# Side-chain edits in a minibinder against a response regulator receiver

The target was the response regulator receiver from *Nitrococcus mobilis*.

Target sequence: MAAAMILLIMRKPGNIRVMQHALDHLGHSSKGISTEAELQAALAEPISPRLGVVDVTDFSTDVWSMCTRLQNHNIPFIVLSAPQTLNLDNHSLAYGATSVLRKPIAKSALLQLIHGLAA

Starting binder sequence: SSSNPPYAIKFLLRSNGGEELIVVIGPKMSPERVIEEFEIVIKFLKNQIKKAEKEDPEDAKFYKKQLKKVIKQFKEFIKKEKEKQ

Structure prediction before any mutation:
Amino acid sequence: MAAAMILLIMRKPGNIRVMQHALDHLGHSSKGISTEAELQAALAEPISPRLGVVDVTDFSTDVWSMCTRLQNHNIPFIVLSAPQTLNLDNHSLAYGATSVLRKPIAKSALLQLIHGLAA
Amino acid sequence: SSSNPPYAIKFLLRSNGGEELIVVIGPKMSPERVIEEFEIVIKFLKNQIKKAEKEDPEDAKFYKKQLKKVIKQFKEFIKKEKEKQ
Repeated sequence: MAAAMILLIMRKPGNIRVMQHALDHLGHSSKGISTEAELQAALAEPISPRLGVVDVTDFSTDVWSMCTRLQNHNIPFIVLSAPQTLNLDNHSLAYGATSVLRKPIAKSALLQLIHGLAA
Repeated sequence: SSSNPPYAIKFLLRSNGGEELIVVIGPKMSPERVIEEFEIVIKFLKNQIKKAEKEDPEDAKFYKKQLKKVIKQFKEFIKKEKEKQ
């Protein structure tokens, strides 16, 4: 029986820390990932991640290769982006205007959605 | 080469600081797993509407619009799966 592991693919360390704290309170383990090398190392481990959470803020185009790695490992994931800049109709993920997680993450609709998808 | 796109469930969430696009992507999930993901998202959106209806009618209206979008996506997925049978 594998524990539910959530990958937090985010550039801002403060956002990772806030999310990890909130997820820990809900009984979910998580791993913060800011680079493709960190993602590749995490995916090489025997842990079977249940969900990825990808905040595209401050990533270069390398975030899309990270999303492709998640797809190839059959890991479902959520992409967080400003609405005007993300175009998935052409299966491309456009990088755009700044969008950041807010400090009251533990009380937000986003955290409730993540909890439901990870359970 | 592969012509089969991943399954994506697209909708917007509202936070205190704005709106964020949520996309749930699972390109190699079984049809049963995809149905489960749709049902989880639909239940989540129904709960957001319920929480908002009396105290924040604009949020309730916003999430009702998102729920309609996700239900349409779910119906399209089911139709495609029936066509494979």

None of these binders was made or assayed, and all structures and binding outcomes were computed rather than measured.

## The loop after the second strand and the first helix

With the edit p.Pro27Asn, the predicted interface was about as good as that of the starting design, which remained the baseline, the best design so far. Neither proline nor asparagine at this binder loop position made lasting contact with the target. The binder shifted, bringing its Lys28 against target Gln71, but the rearrangement gave no net advantage.

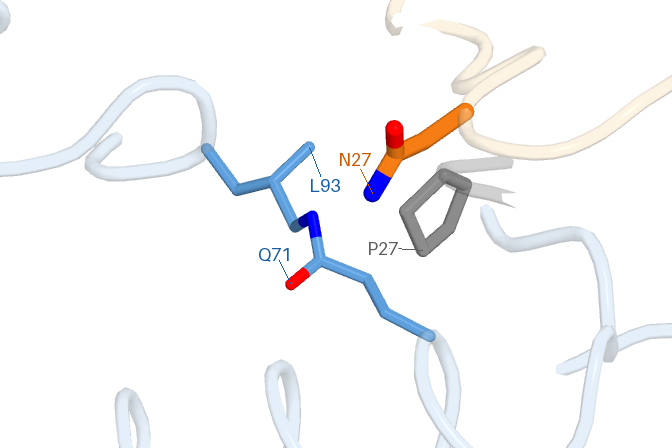
The p.Pro27Asn edit, with the old side chain in gray, the new one in orange, and target Gln71 and Leu93 in blue. In every panel, a dashed line is a polar contact in that particular model; the text counts only contacts that most of the models share.

Applied to the binder's first helix, p.Phe44Asp was predicted to be severely detrimental to binding. Phe44 had rested against Ala109, Gln112 and Leu113 of a target helix, whereas the aspartate variant could not be placed reliably. A short, charged side chain probably could not replace an aromatic ring on this largely nonpolar patch.

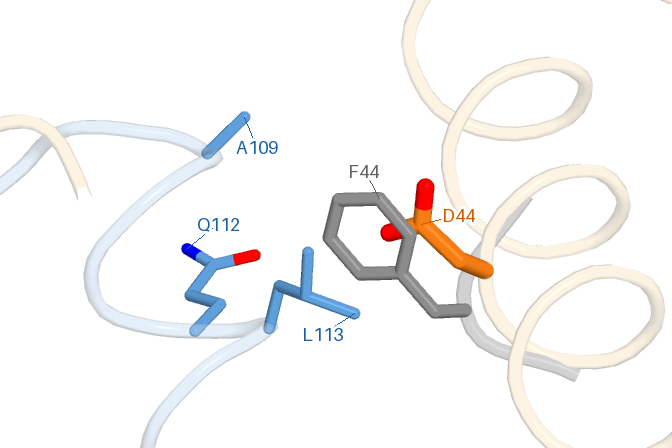
The p.Phe44Asp variant laid onto the baseline pose, with target Ala109, Gln112 and Leu113.

## The strands and their flanking contacts

Carrying p.Lys10Met, the binder was expected to bind more weakly than the baseline. Lys10, in the first strand, had leaned on target Leu88, while methionine found no regular partner. A more hydrophobic side chain thus did not guarantee better packing beside a leucine.

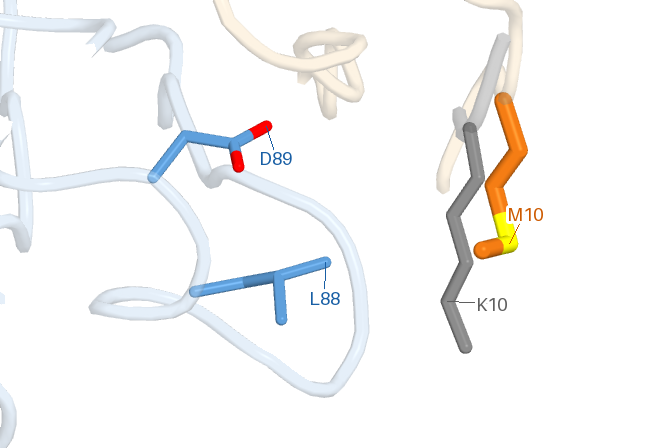
The p.Lys10Met edit, with target Leu88 and Asp89.

The modelled interface for p.Lys28Glu was worse than that of the baseline. The binder's loop lysine had only grazed target Gln71, Asn72 and Asn74, yet with glutamate the binding arrangement became uncertain. Charge reversal may have mattered, although such light contacts with neutral residues did not explain the loss.

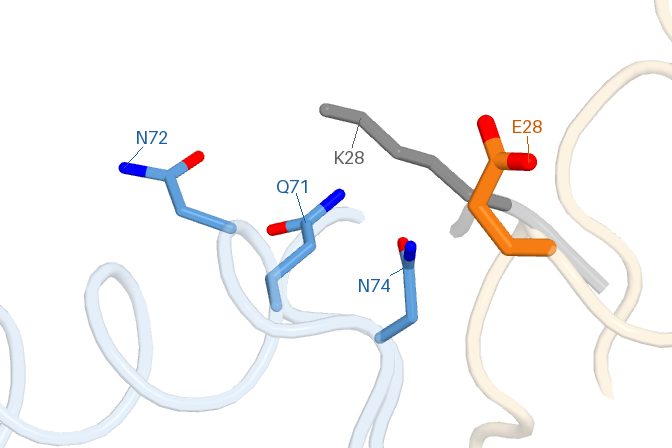
The p.Lys28Glu edit, with target Gln71, Asn72 and Asn74.

In the binder's second strand, p.Leu21Pro was predicted to impair binding. Leu21 had formed a backbone hydrogen bond with target Ser81 and touched target Leu86, but the variant had no dependable placement. Proline lacks an amide hydrogen and restricts the backbone, so it plausibly disturbed the pairing of binder and target strands.

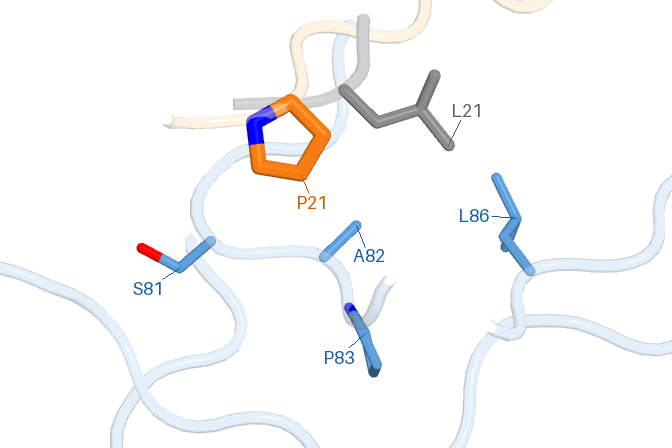
The p.Leu21Pro edit, with target Ser81, Ala82, Pro83 and Leu86.

With p.Ile40Gly, the design was modelled as a weaker binder than the baseline. Ile40, in the first helix, had covered target Gly116 and Leu117, and without its side chain no clear binding mode emerged. Glycine probably left that nonpolar surface uncovered and may also have loosened the helix.

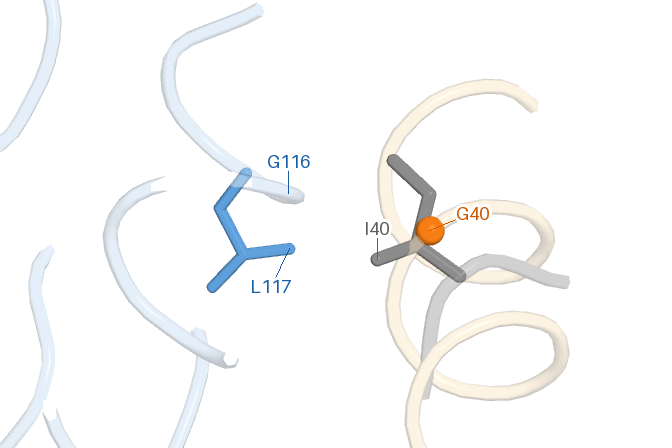
The p.Ile40Gly edit, with target Gly116 and Leu117.

For p.Asn16Gly, the computed interface was better, and this variant became the baseline. The binder's loop asparagine had merely brushed target Pro104, and glycine made no persistent contact. Elsewhere, binder Lys28 gained a backbone hydrogen bond to target Asn74, while binder Lys51 lost its hydrogen bond to target Gln112. Glycine can adopt backbone angles that other residues disfavor, so the benefit may have come from a more relaxed loop.

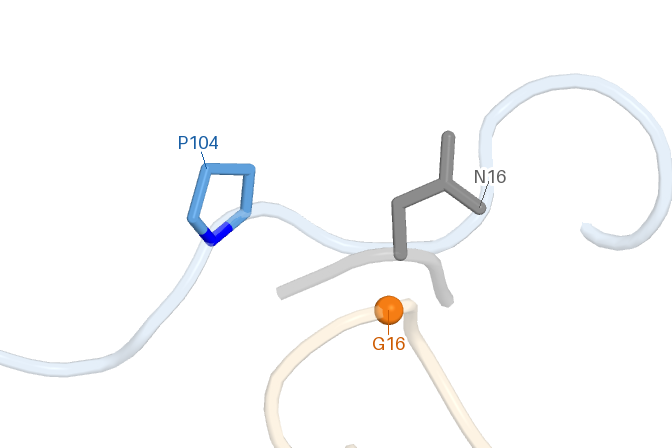
The p.Asn16Gly edit, with target Pro104.

Applied to this new baseline, p.Lys10Gly was predicted to harm binding greatly. Binder Lys10 no longer had a stable target contact, yet the glycine variant could not be positioned with confidence. Glycine favors strand structure poorly, which suggested damage to the binder's first strand itself.

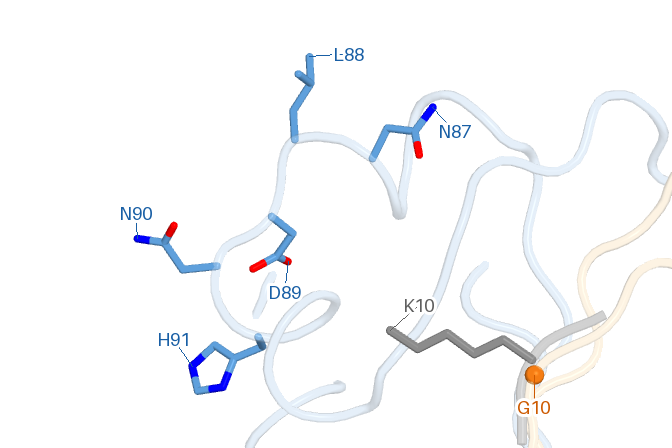
The p.Lys10Gly edit, with target residues Asn87 through His91.

Bearing p.Arg33Ile in its first helix, the binder was expected to bind less well than the baseline. Arg33 had lain near the like charge of target Arg50, and isoleucine removed that pairing without making a steady contact. The binder also moved: its Lys51 regained the bond to target Gln112, but its Val24 left target Leu117 and its Lys28 lost the bond to target Asn74. These losses apparently outweighed any relief from repulsion.

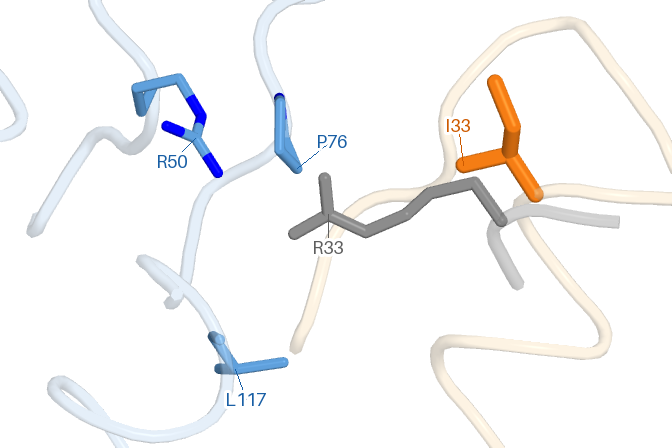
The p.Arg33Ile edit, with target Arg50, Pro76 and Leu117.

## The paired strand and the hairpin

The interface predicted for p.Val24Ile was poorer than the baseline's. Binder Val24 had fitted against target Ile78 and Leu117, whereas isoleucine only skimmed target Phe77, Ile78 and Val79. The binder shifted, and although its Glu20 reached target Pro83, its Leu21, Val23 and Ile25 lost their backbone hydrogen bonds to target Ser81, Val79 and Phe77, respectively. The slightly larger side chain seemed enough to pry the strands apart.

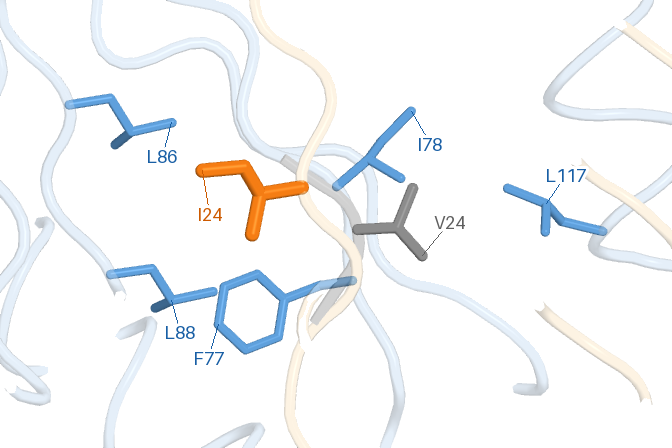
The p.Val24Ile edit, with target Phe77, Ile78, Leu86, Leu88 and Leu117.

Introduced into the same binder strand, p.Glu20Leu was predicted to benefit binding and was carried forward. Glu20 had lain against target Leu80 and formed a salt bridge with target Arg102. Leucine gave up the bridge but contacted target Leu80, Ser81 and Val100, while binder Lys28 lost its bond to target Asn74. Broader nonpolar packing was probably worth more here than an ion pair, whose partners must shed water to meet.

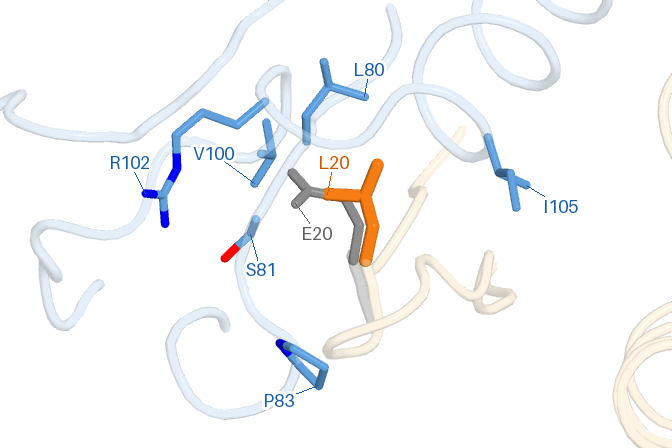
The p.Glu20Leu edit, with target Leu80, Ser81, Val100 and Arg102.

Carrying p.Ser15Glu, the design was modelled as a stronger binder and became the next baseline. Ser15, in the binder's first strand, had touched target Lys103, whereas glutamate formed a hydrogen bond with the backbone of target Leu110. Its greater reach likely let the carboxylate engage an amide near the start of a target helix, a setting that commonly suits negative charge.

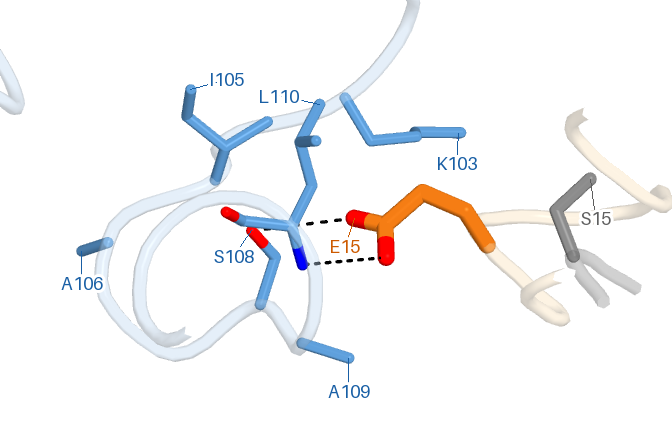
The p.Ser15Glu edit, with target Lys103, Ser108, Ala109 and Leu110.

With p.Lys10Pro, the computed interface roughly matched the baseline, which was kept. Neither residue held a target contact, although binder Ile22 now met target Leu80. Tolerance of rigid proline was compatible with glycine having been too flexible here. Flexibility did not account for the methionine result, however, which came from an earlier design in which lysine still touched target Leu88.

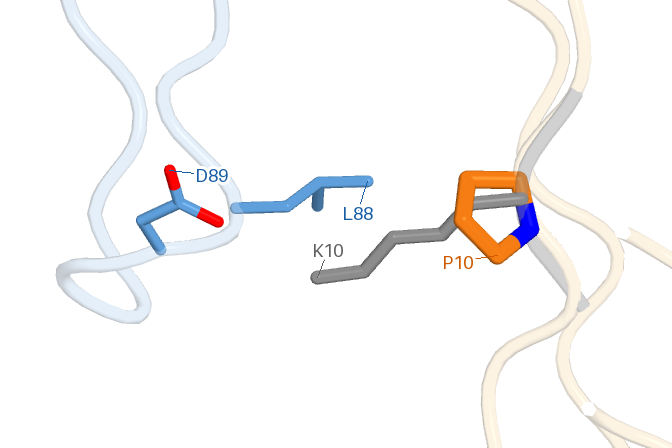
The p.Lys10Pro edit, with target Leu88 and Asp89.

Applied to the second strand, p.Leu21His was predicted to be neutral for binding and was not adopted. Histidine preserved the backbone hydrogen bond with target Ser81 and lay against target Pro83 instead of Leu86, while binder Leu12 lost its contact with that proline. Together with p.Leu21Pro, this suggested that position 21 depended more on its backbone than on a particular side chain.

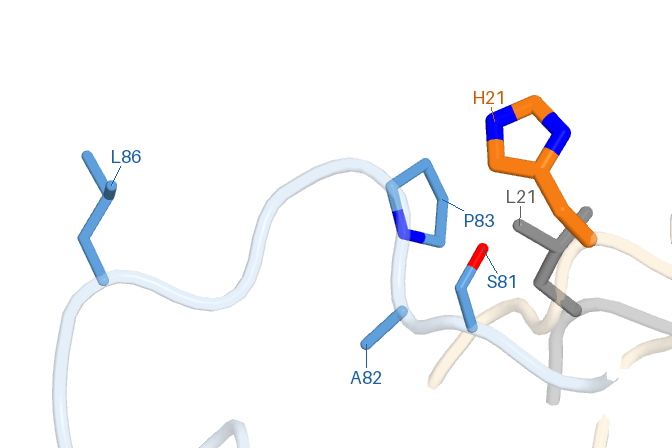
The p.Leu21His edit, with target Ser81, Ala82, Pro83 and Leu86.

## The target's helical face and strand edge

With p.Phe11His in its first strand, the binder was expected to bind far more weakly than the baseline. Phe11 had packed against target Leu113, but the histidine variant yielded no trustworthy placement. Histidine is smaller and more polar, so aromatic character alone was probably insufficient at this hydrophobic site.

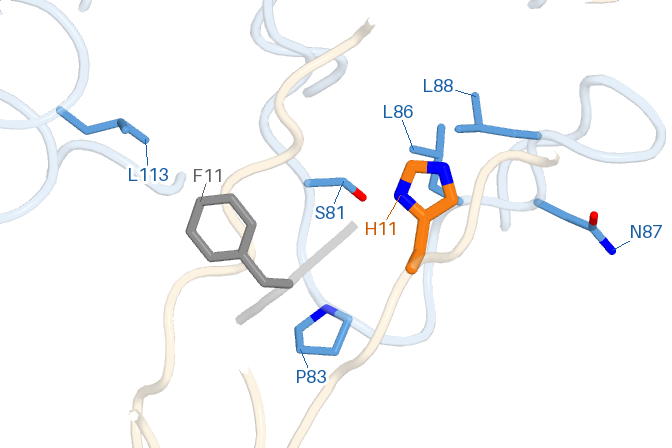
The p.Phe11His variant laid onto the baseline pose, with target residues including Leu86, Leu88 and Leu113.

The modelled interface for p.Gln48Ile fell below that of the baseline. Gln48, in the binder's first helix, had formed a hydrogen bond with target Gln112, whereas isoleucine made only glancing contact with target Ala109. The edit appeared to surrender a polar interaction without supplying enough packing in return.

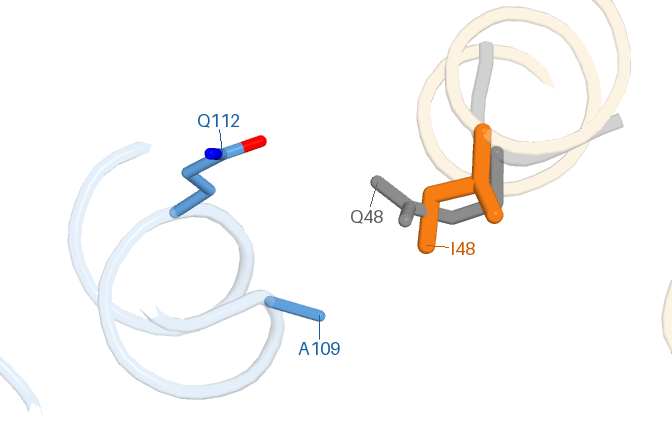
The p.Gln48Ile edit, with target Ala109 and Gln112.

Placed in the binder's second strand, p.Val23Glu was predicted to improve binding and joined the baseline. Glutamate kept the backbone hydrogen bond with target Val79 but dropped valine's contact with target Leu88. Binder Leu21 also parted from target Leu86, and target Leu117 lost both a backbone hydrogen bond from binder Arg33 and packing from binder Glu37. Since contacts were only lost, they did not explain the improvement.

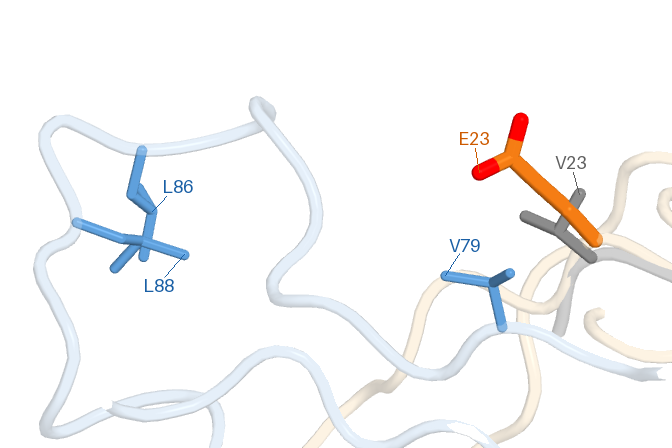
The p.Val23Glu edit, with target Val79, Leu86 and Leu88.

## The binder's helices

Carrying p.Gln66Asp, the design was predicted to be a much weaker binder than the baseline. Gln66, in the binder's second helix, had no sustained contact with the target, yet the variant lacked a well-defined bound position. Aspartate is a poor helix former, so an indirect effect on the binder's fold was possible.

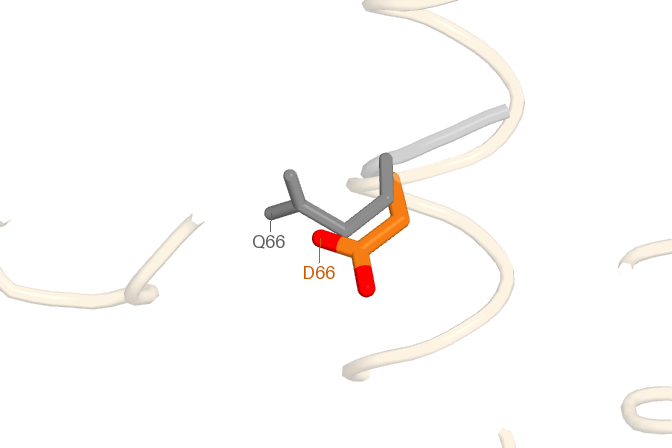
The p.Gln66Asp variant laid onto the baseline pose, with no target residue near enough to be drawn.

For p.Ile40Val, the computed interface was about equal to the baseline's, and isoleucine was retained. Valine covered target Gly116 and Leu117 as isoleucine had. Set beside the glycine variant, this implied that the position needed some nonpolar bulk but could spare a carbon.

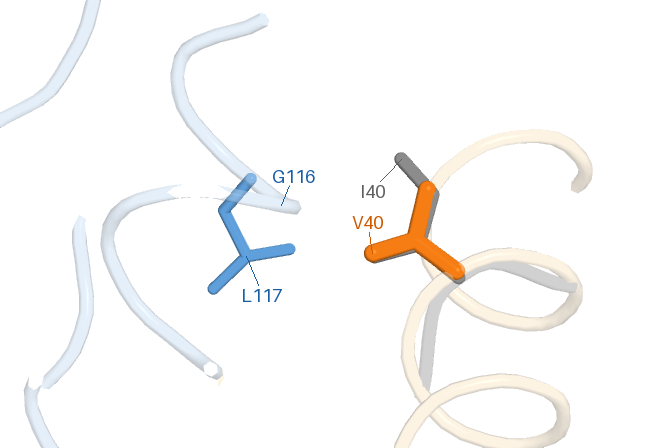
The p.Ile40Val edit, with target Gly116 and Leu117.

## The interface as a whole

The best design combined p.Ser15Glu, p.Asn16Gly, p.Glu20Leu and p.Val23Glu. It was predicted to bind far better than the starting design, and its interface was modelled with confidence.

Final binder sequence: SSSNPPYAIKFLLREGGGELLIEVIGPKMSPERVIEEFEIVIKFLKNQIKKAEKEDPEDAKFYKKQLKKVIKQFKEFIKKEKEKQ

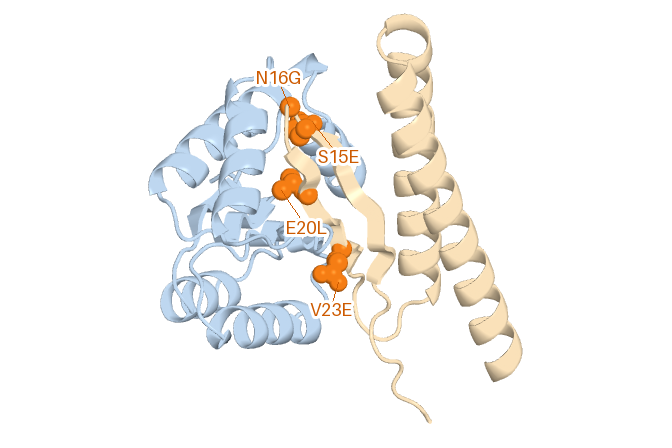
The final complex, with the target in pale blue, the binder in pale orange and the side chains changed from the start as orange spheres.

The predictions favored a binder that paired with the target's strand, through backbone hydrogen bonds from binder positions 21, 23 and 25 to target Ser81, Val79 and Phe77. Position 21 accepted leucine or histidine, and position 23 did better with glutamate than valine. Binder position 24, against target Ile78 and Leu117, preferred valine to isoleucine.

On the target's helical face, the models favored nonpolar side chains: binder Phe11 and Phe44 against target Leu113, and isoleucine or valine at binder position 40 over target Gly116 and Leu117. Polar residues suited the margins. In the final model, binder Glu15 formed hydrogen bonds with target Ser108 and the backbone of target Ala109, and binder Lys51 bonded to target Gln112. Glutamine was preferred to isoleucine at binder position 48. Around the hairpin, the predictions favored glycine at position 16 and leucine at position 20, although neither was among the final model's steady contacts.

The predictions argued against proline at binder position 21, extra bulk at 24, and polar replacements for the phenylalanines at 11 and 44. They also disfavored glycine at 10 or 40, methionine at 10, glutamate at 28, isoleucine at 33 and aspartate at 66, so even positions with little direct target contact could not be assumed free to vary.